The target is a helix-turn-helix domain-containing protein from Eubacteriales.

Target sequence: MNDRIKELRSALGMNQTEFGKQIGIKQTTVAGYENGTRAPSDAVVLSICREFHVSEAWLRDGIEPMYVAMDDSDELNRIFEEIGASDDELIKAAIRVYWRLDEREKAAIGKLTSDLVAELDKKKNPGE

Starting nanobody, numbered sequentially along its chain like the target: EVQLVESGGGLVQAGGSLRLSCVASGITIEDNPMAWYRQPPGNERDWVATIARGPGHYADSVKGRFTVSRDNAKNTLYLQMNSLEPEDTATYYCWDSENDIWGQGTLVTVSS

Predicted complex (target, then binder):
């Protein structure tokens, strides 16, 4: 576990002080975890995993992958939160307009999109 | 080849705002931990912010004033800097963790 804490910190570009501040622990505590003189508690392990989106299985046991896999739903939720927090009013307006369309209108857009993709694929793969 | 190109630096008065851009080529930044550093005149390079998975992380000196973000469609990393202070004067660099690649830097000068 000590080598993986150091690996994570290095990948984030932080020194031990900066890393510790993100999870509310002192530099000397981070140093102890990394050199193996201290073992993180379960609470510290969970704090690292939550803060940096790291797999608990990887951090504890070295089981790949390093980062928590996001399913399509988790990714969409993150994107919506980022859009909501942004000042990009154009994308917010576009989302509202599309979502308020009725089923017939949405279907028309879907067909246009499918037809455009198919037409572009003819150019990309002309021999098919 | 992986290349990072910063832009958006310049001269600004204290209390002002700037947005820095870092355009990446040869990689897709969505999967990479990426960071901003700054080097004040005559000093070492200091960590400013990191974006990886989830919300950005910030040095105490910039927390609440700076925001790191990225636009995956443009393969671009941003640093929005608000409420700038003379102590923020530095050359700002972007860094790609996976390839250990730095940009050339963009100079930010904050006048009092």
């Amino acid at each position: 576990m000590n080598d993986r804490i150091k690996e994570l910190r290095s990948a984030l570009g932080m020194n031990q002080t900066e890393f510790g501040k993100q999870i509310g622990i002192k530099q000397t505590t981070v140093a102890g975890y990394e050199n193996g003189t201290r073992a993180p508690s379960d609470a510290v392990v969970l704090s690292i995993c939550r803060e940096f989106h790291v797999s608990e299985a990887w951090l504890r046991d070295g089981i790949e992958p390093m980062y928590v896999a996001m399913d399509d739903s988790d990714e969409l939720n993150r994107i919506f939160e980022e859009i909501g927090a942004s000042d990009d009013e154009l994308i917010k307006a576009a989302i509202r307009v599309y979502w308020r369309l009725d089923e017939r209108e949405k279907a028309a857009i879907g067909k246009l999109t499918s037809d455009l993709v198919a037409e572009l694929d003819k150019k990309k793969n002309p021999g098919e | 080849e992986v290349q990072l190109v910063e832009s958006g630096g310049g001269l600004v008065q204290a209390g002002g705002s700037l947005r820095l851009s870092c355009v990446a080529s040869g990689i897709t930044i969505e999967d990479n931990p990426m960071a901003w550093y700054r080097q004040p005149p005559g000093n070492e390079r200091d960590w400013v912010a990191t974006i990886a998975r989830g919300p950005g992380h910030y040095a105490d000196s910039v927390k609440g004033r700076f925001t790191v973000s990225r636009d995956n469609a443009k393969n671009t990393l941003y640093l929005q800097m608000n409420s700038l202070e003379p102590e923020d004067t530095a050359t700002y660099y972007c860094w790609d963790s996976e390839n250990d690649i730095w940009g050339q830097g963009t100079l930010v000068t904050v006048s009092s």

All structures and binding outcomes described here came from computation, and none was measured.

The first step made the substitution S97N in CDR3 of the starting nanobody, which served as the template. S97 lay against the target's A11, in a helix, and hydrogen-bonded to its backbone. The predicted effect was negative. Asparagine still touched A11 but lost the hydrogen bond, probably because its longer side chain put the polar group out of position.

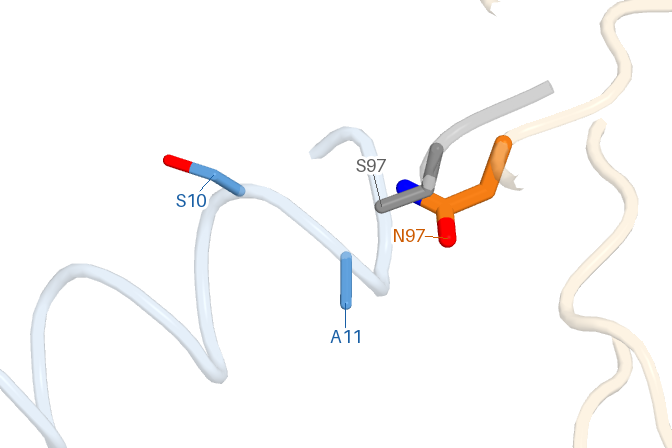
S97N beside the target's S10 and A11, with the old side chain gray, the new one orange and target residues blue. Only one of the repeated predictions is pictured each time, with dashes for its possible hydrogen bonds; only those that persist from model to model count as bonds in the text.

Next, S97A removed the hydroxyl from the same serine at the target's A11. This was predicted to impair binding severely, and no reliable complex emerged. Alanine is small enough to fit, so the likely cause was the loss of a polar group able to bond to the target's backbone.

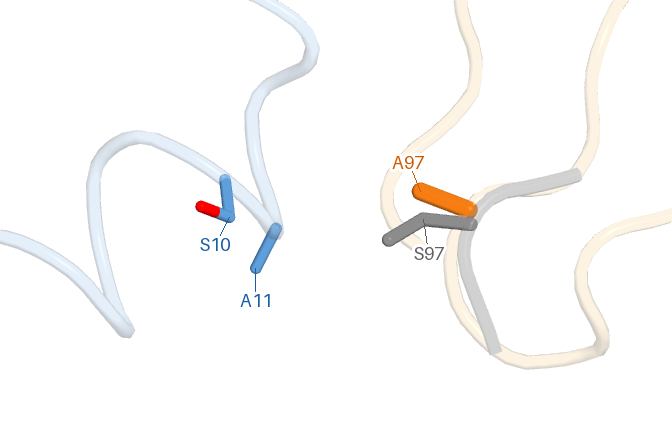
S97A near the target's S10 and A11, with the variant laid onto the earlier design's pose.

R53P changed a CDR2 arginine that touched the target's H53 and Y67 and bonded to that histidine through its own backbone. Predicted binding was essentially unchanged, and the template stayed. Proline, which has no backbone NH, kept only the Y67 contact, while the binder's P55 settled against the target's H53. The arginine's charge seemed dispensable.

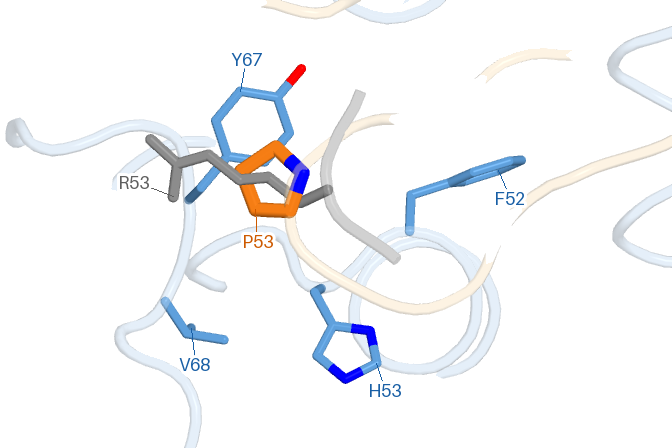
R53P with the target's F52, H53, Y67 and V68.

R53F/S97N replaced both the arginine beside the target's H53 and Y67 and the serine bonded to its A11. The predicted effect was strongly negative, with no trustworthy placement of the nanobody. S97N alone had done less harm, so the bulky phenylalanine probably added to the damage, although it was never tried by itself.

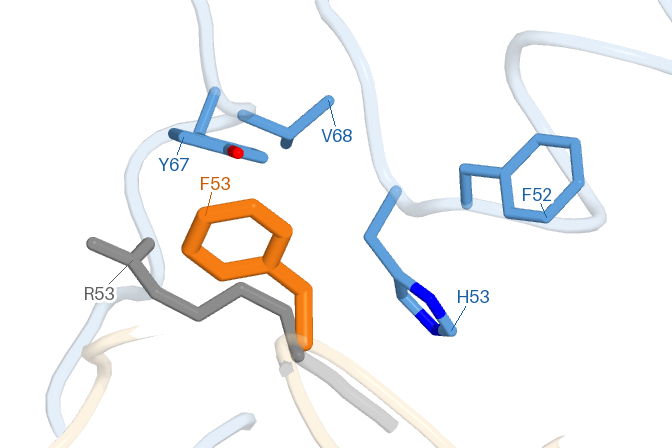
R53F, laid onto the earlier design's pose, among the target's F52, H53, Y67 and V68.

With S97R, a long, charged side chain took the place of the serine at the target's A11. The substitution was predicted to impair binding greatly, and the binding mode became uncertain. Taken together, the variants at 97 suggested a need for a side chain both short and able to form a hydrogen bond: alanine offered only the first property, asparagine and arginine only the second.

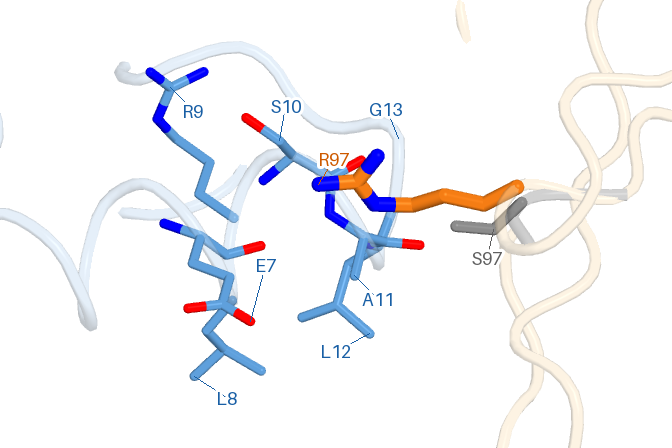
S97R, laid onto the earlier design's pose, beside target residues E7 through G13.

P55Y altered a CDR2 proline that only grazed the target's H53. Here the predicted effect was positive, and the variant became the template. Tyrosine reached the target's H53, M70 and D74, and the framework residue R19 gained a hydrogen bond to the backbone of the target's A85. Binder residues R53 and H57 gave up some contacts, but the broad ring apparently more than compensated by covering surface that proline could not reach.

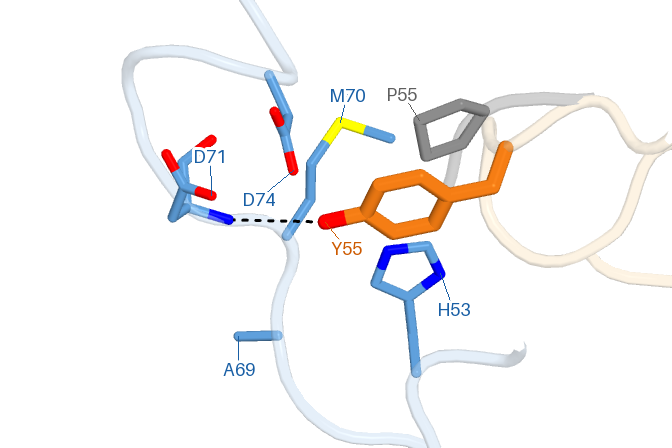
P55Y with the target's H53, A69, M70, D71 and D74, the old binder laid onto the new pose.

Y55R then exchanged that ring, which rested on the target's H53, M70 and D74, for arginine. It was predicted to impair binding, so tyrosine stayed. Arginine formed a salt bridge with the target's E51 but abandoned the tyrosine's partners. An ion pair on a protein surface competes with water, and this one probably could not repay the lost packing.

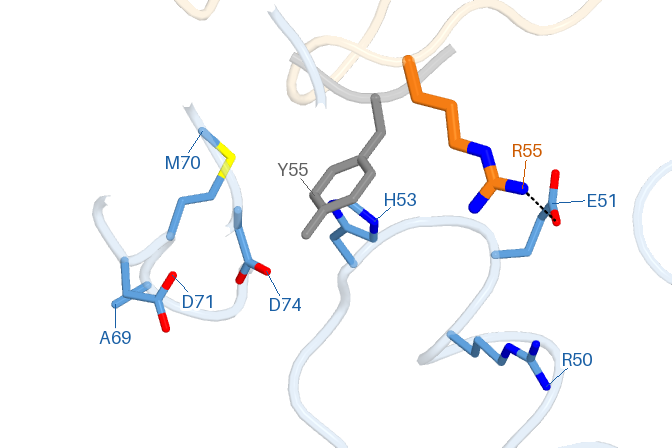
Y55R with the target's R50, E51, H53, M70 and D74.

The next step was H57Y/E98K. In the template, H57 of CDR2 touched the target's M14 and F52, while E98 of CDR3 had no lasting contact. The pair was predicted to improve binding, and both substitutions were carried forward. Y57 kept the two hydrophobic partners and added hydrogen bonds to the target's H53 and E51 backbone, whereas K98 stayed clear of the target. The tyrosine's ring and hydroxyl offered the likelier explanation, but neither substitution was tested alone.

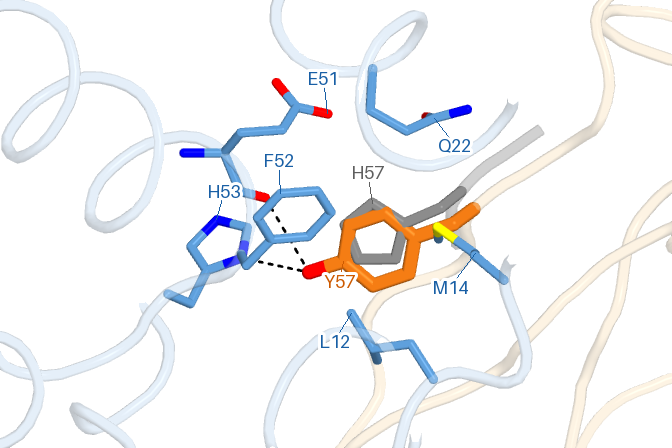
H57Y among the target's L12, M14, Q22, E51, F52 and H53.

E30S/R53G changed a CDR1 glutamate with no regular partner, along with the arginine that now touched the target's Y67 and bonded to its V68 backbone. The predicted effect was neutral, and neither was kept. S30 remained off the interface, and glycine merely brushed the target's Y67 and M70. The binder's Y57 gained contact with the target's L12 and a bond to its F52 backbone, which may have offset the loss.

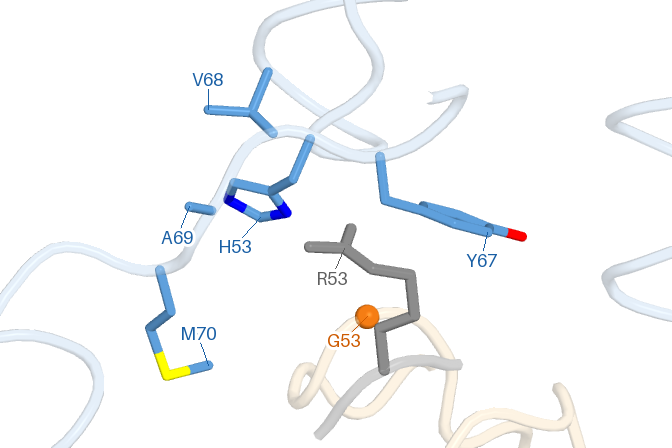
R53G with the target's H53, Y67, V68, A69 and M70.

A52V enlarged a CDR2 alanine that made only glancing contact with the target's L12. Binding was predicted to stay about the same, and alanine was retained. Valine met the target's Y67, so there seemed to be room for a branched side chain but little reward for it.

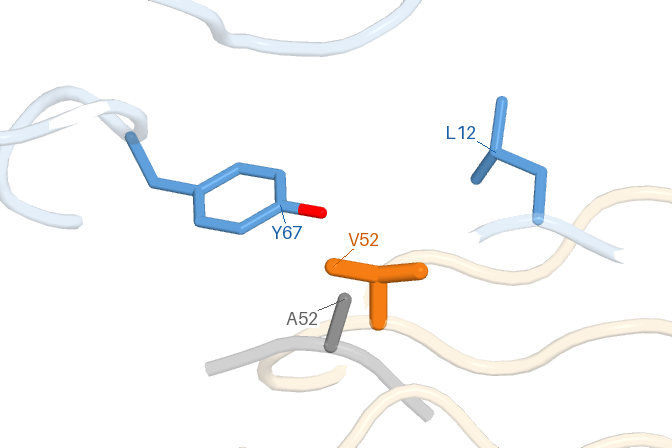
A52V with the target's L12 and Y67.

Y55F took the hydroxyl off the tyrosine lying against the target's H53, M70 and D74. This made no appreciable difference to predicted binding, and the template was unchanged. Phenylalanine preserved all those contacts, which pointed to the ring as the useful part of the residue.

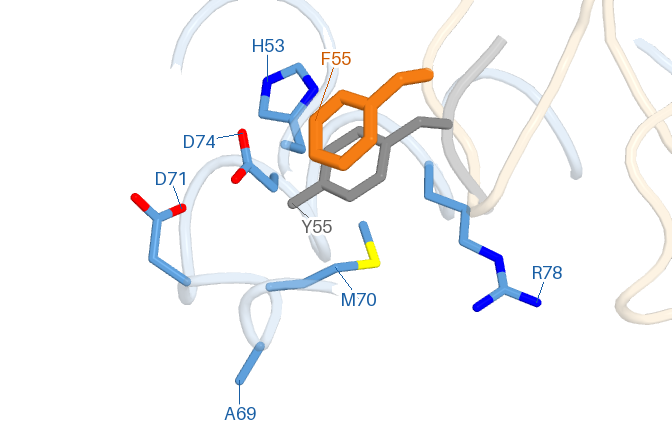
Y55F with the target's H53, A69, M70, D71, D74 and R78.

G54P/W95P introduced two prolines. The backbone of G54 in CDR2 had hydrogen-bonded to the target's R78, and W95 in CDR3 had covered the target's G13. For this pair the predicted effect was negative. P54 kept the backbone bond and touched the target's M70 and R78, but P95 lost contact, and the binder's S97 lost its bond to the target's A11. The damage therefore seemed to lie in CDR3, though the step could not separate the two substitutions.

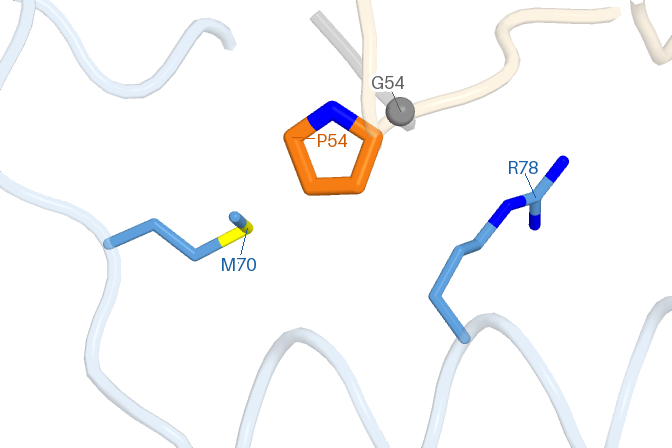
G54P beside the target's M70 and R78.

R53G was then tried alone, removing the side chain that met the target's Y67 and V68. The predicted effect was negligible, and the template stood. Glycine only skimmed the target's M70, while the binder's Y57 shifted a hydrogen bond from the backbone of the target's E51 to that of F52. Arginine apparently contributed little overall despite its contacts.

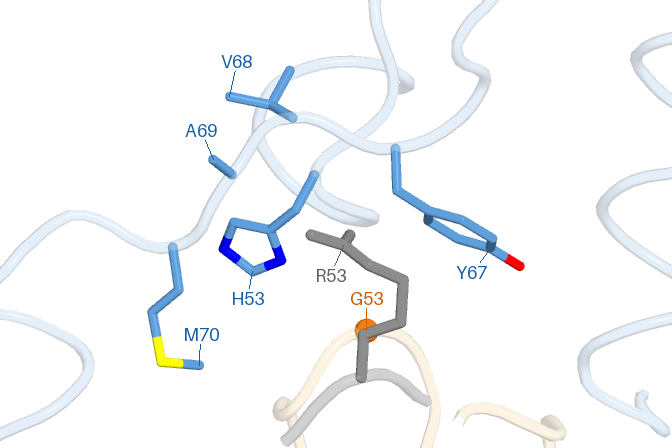
R53G near the target's H53, Y67, V68, A69 and M70.

W95H put a smaller ring in place of the tryptophan over the target's G13. It was predicted to impair binding and was dropped. Histidine made no lasting contact, and gains elsewhere did not make up for that. Glycine leaves the target's backbone exposed, and a large, flat indole can probably cover it where neither histidine nor proline reaches.

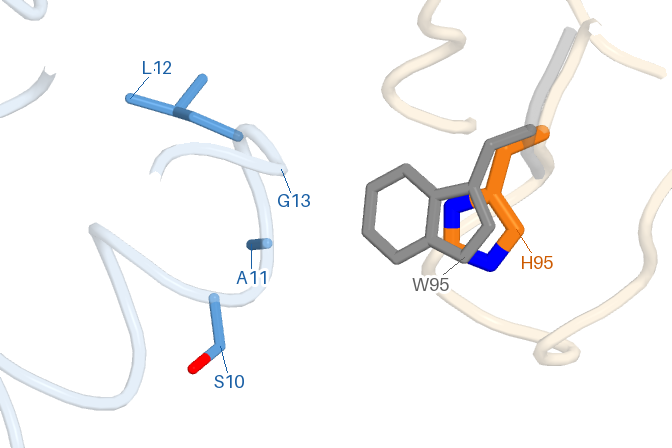
W95H with the target's S10, A11, L12 and G13.

G54S/Y55M changed the glycine bonded to the target's R78 and the tyrosine spanning its H53, M70 and D74. Together they had a negative predicted effect. Serine touched R78 without the backbone hydrogen bond, and methionine reached H53 and M70 but not D74. Either the missing bond or the missing ring could have been responsible.

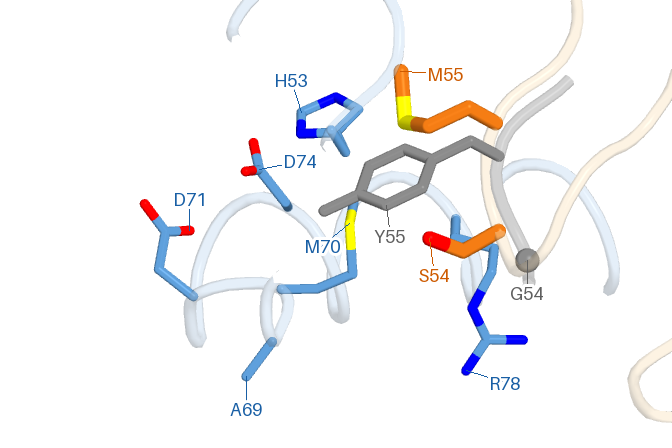
G54S/Y55M with the target's H53, A69, M70, D71, D74 and R78.

D31N/Y55F neutralized a CDR1 aspartate that had no stable contact and again trimmed the tyrosine at the target's H53, M70 and D74. Predicted binding held roughly level, and neither substitution was adopted. N31 stayed away from the target, and F55 kept H53 and D74, though not M70. Once more, an aromatic ring seemed sufficient.

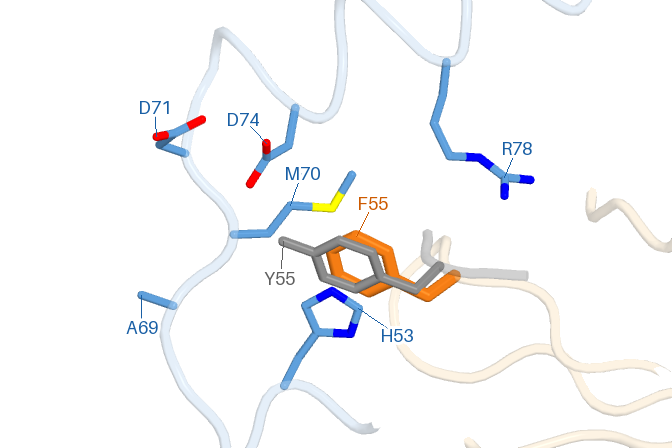
Y55F alongside the target's H53, A69, M70, D71, D74 and R78.

R53N shortened the arginine that touched the target's Y67 and bonded to its V68 backbone. The substitution was predicted to improve binding and entered the template. Asparagine made the same contacts, so these did not explain the gain. Possibly a compact, neutral amide kept the bond without the cost of ordering a long, charged chain. That would fit the neutral results for glycine and proline, which shed the chain but offered no such bond.

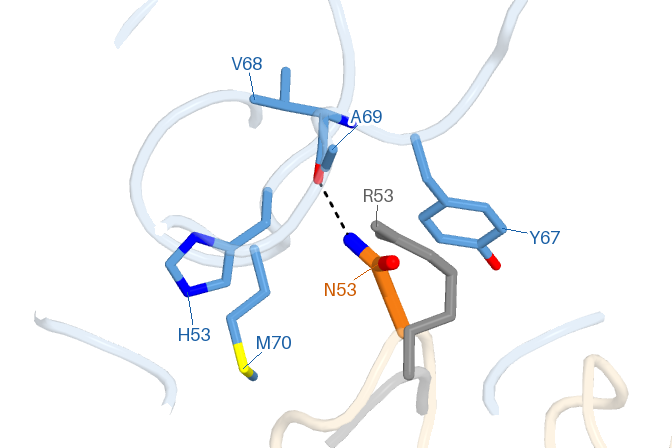
R53N with the target's H53, Y67, V68, A69 and M70.

Y55L replaced the tyrosine, which in this template touched the target's H53, M70 and D74 and also hydrogen-bonded to D74. The predicted effect was negative. Leucine reached only H53. The binder's G54 lost its bond to the target's R78, and framework residues Q80 and N82 parted from the target's A85. Hydrophobicity alone seemed insufficient at 55, where only aromatic rings had served well.

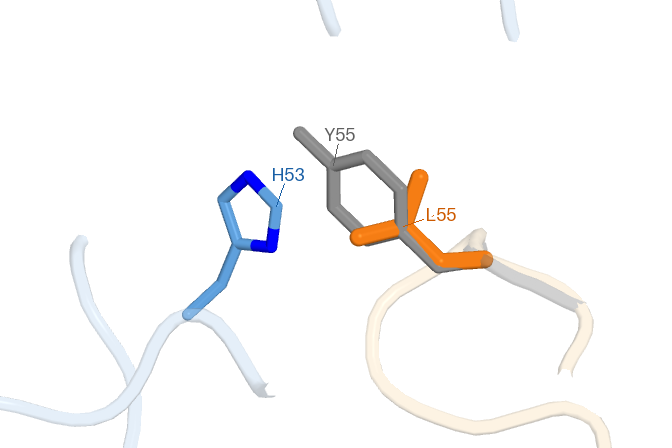
Y55L beside the target's H53, with the old binder laid onto the new pose.

D100N removed the charge from a CDR3 aspartate that had no persistent contact with the target. No real change in binding was predicted, and aspartate stayed. Asparagine found no partner either, as might be expected away from the interface.

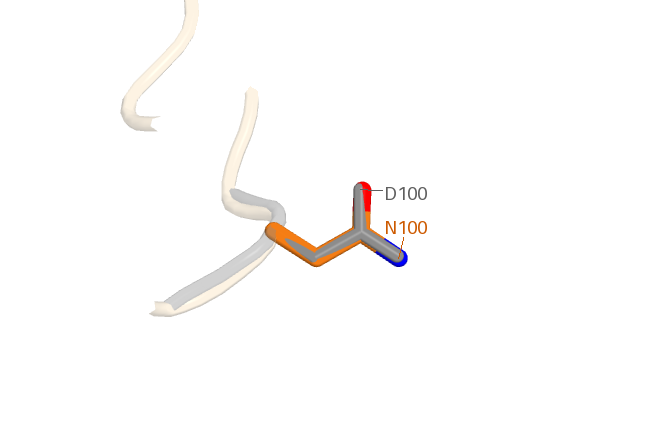
D100N, with no target residue close enough to be drawn.

The best design overall carried R53N/P55Y/H57Y/E98K. It was predicted to bind far better than the starting nanobody, and its interface was modelled with confidence.

Final sequence: EVQLVESGGGLVQAGGSLRLSCVASGITIEDNPMAWYRQPPGNERDWVATIANGYGYYADSVKGRFTVSRDNAKNTLYLQMNSLEPEDTATYYCWDSKNDIWGQGTLVTVSS

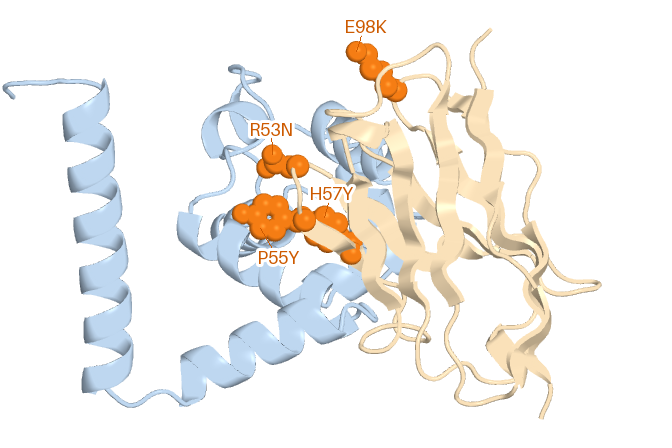
The whole final complex, with the target pale blue, the binder pale orange and side chains that differ from the start shown as orange spheres.

The predictions favored a binder that gripped the exposed backbone of the target's A11 to G13. This called for a short hydroxyl side chain at binder position 97 and a large, flat tryptophan at 95. The binder's Y37 and T50, never varied, added hydrogen bonds to the same stretch, and its W47 lay against the target's M14 and E18.

In CDR2, the predictions favored an aromatic ring at 55, tyrosine or phenylalanine, across the target's H53, M70 and D74, and a compact amide at 53 beside the target's Y67 and V68. Tyrosine at 57, which arrived together with K98, covered the target's M14 and F52 and bonded to nearby backbone. The backbones of the binder's G54 and V68 held the target's R78, while framework residues T67, S69, Q80 and N82 met the helix bearing the target's E82 and A85, contacts that no substitution there tested.

The choices to avoid, by these predictions, were removing the hydroxyl or lengthening the side chain at binder position 97, shrinking 95, giving up the ring at 55 even for a salt bridge, and probably placing a bulky ring at 53. Removing charges away from the interface, at 30, 31 or 100, brought no predicted benefit.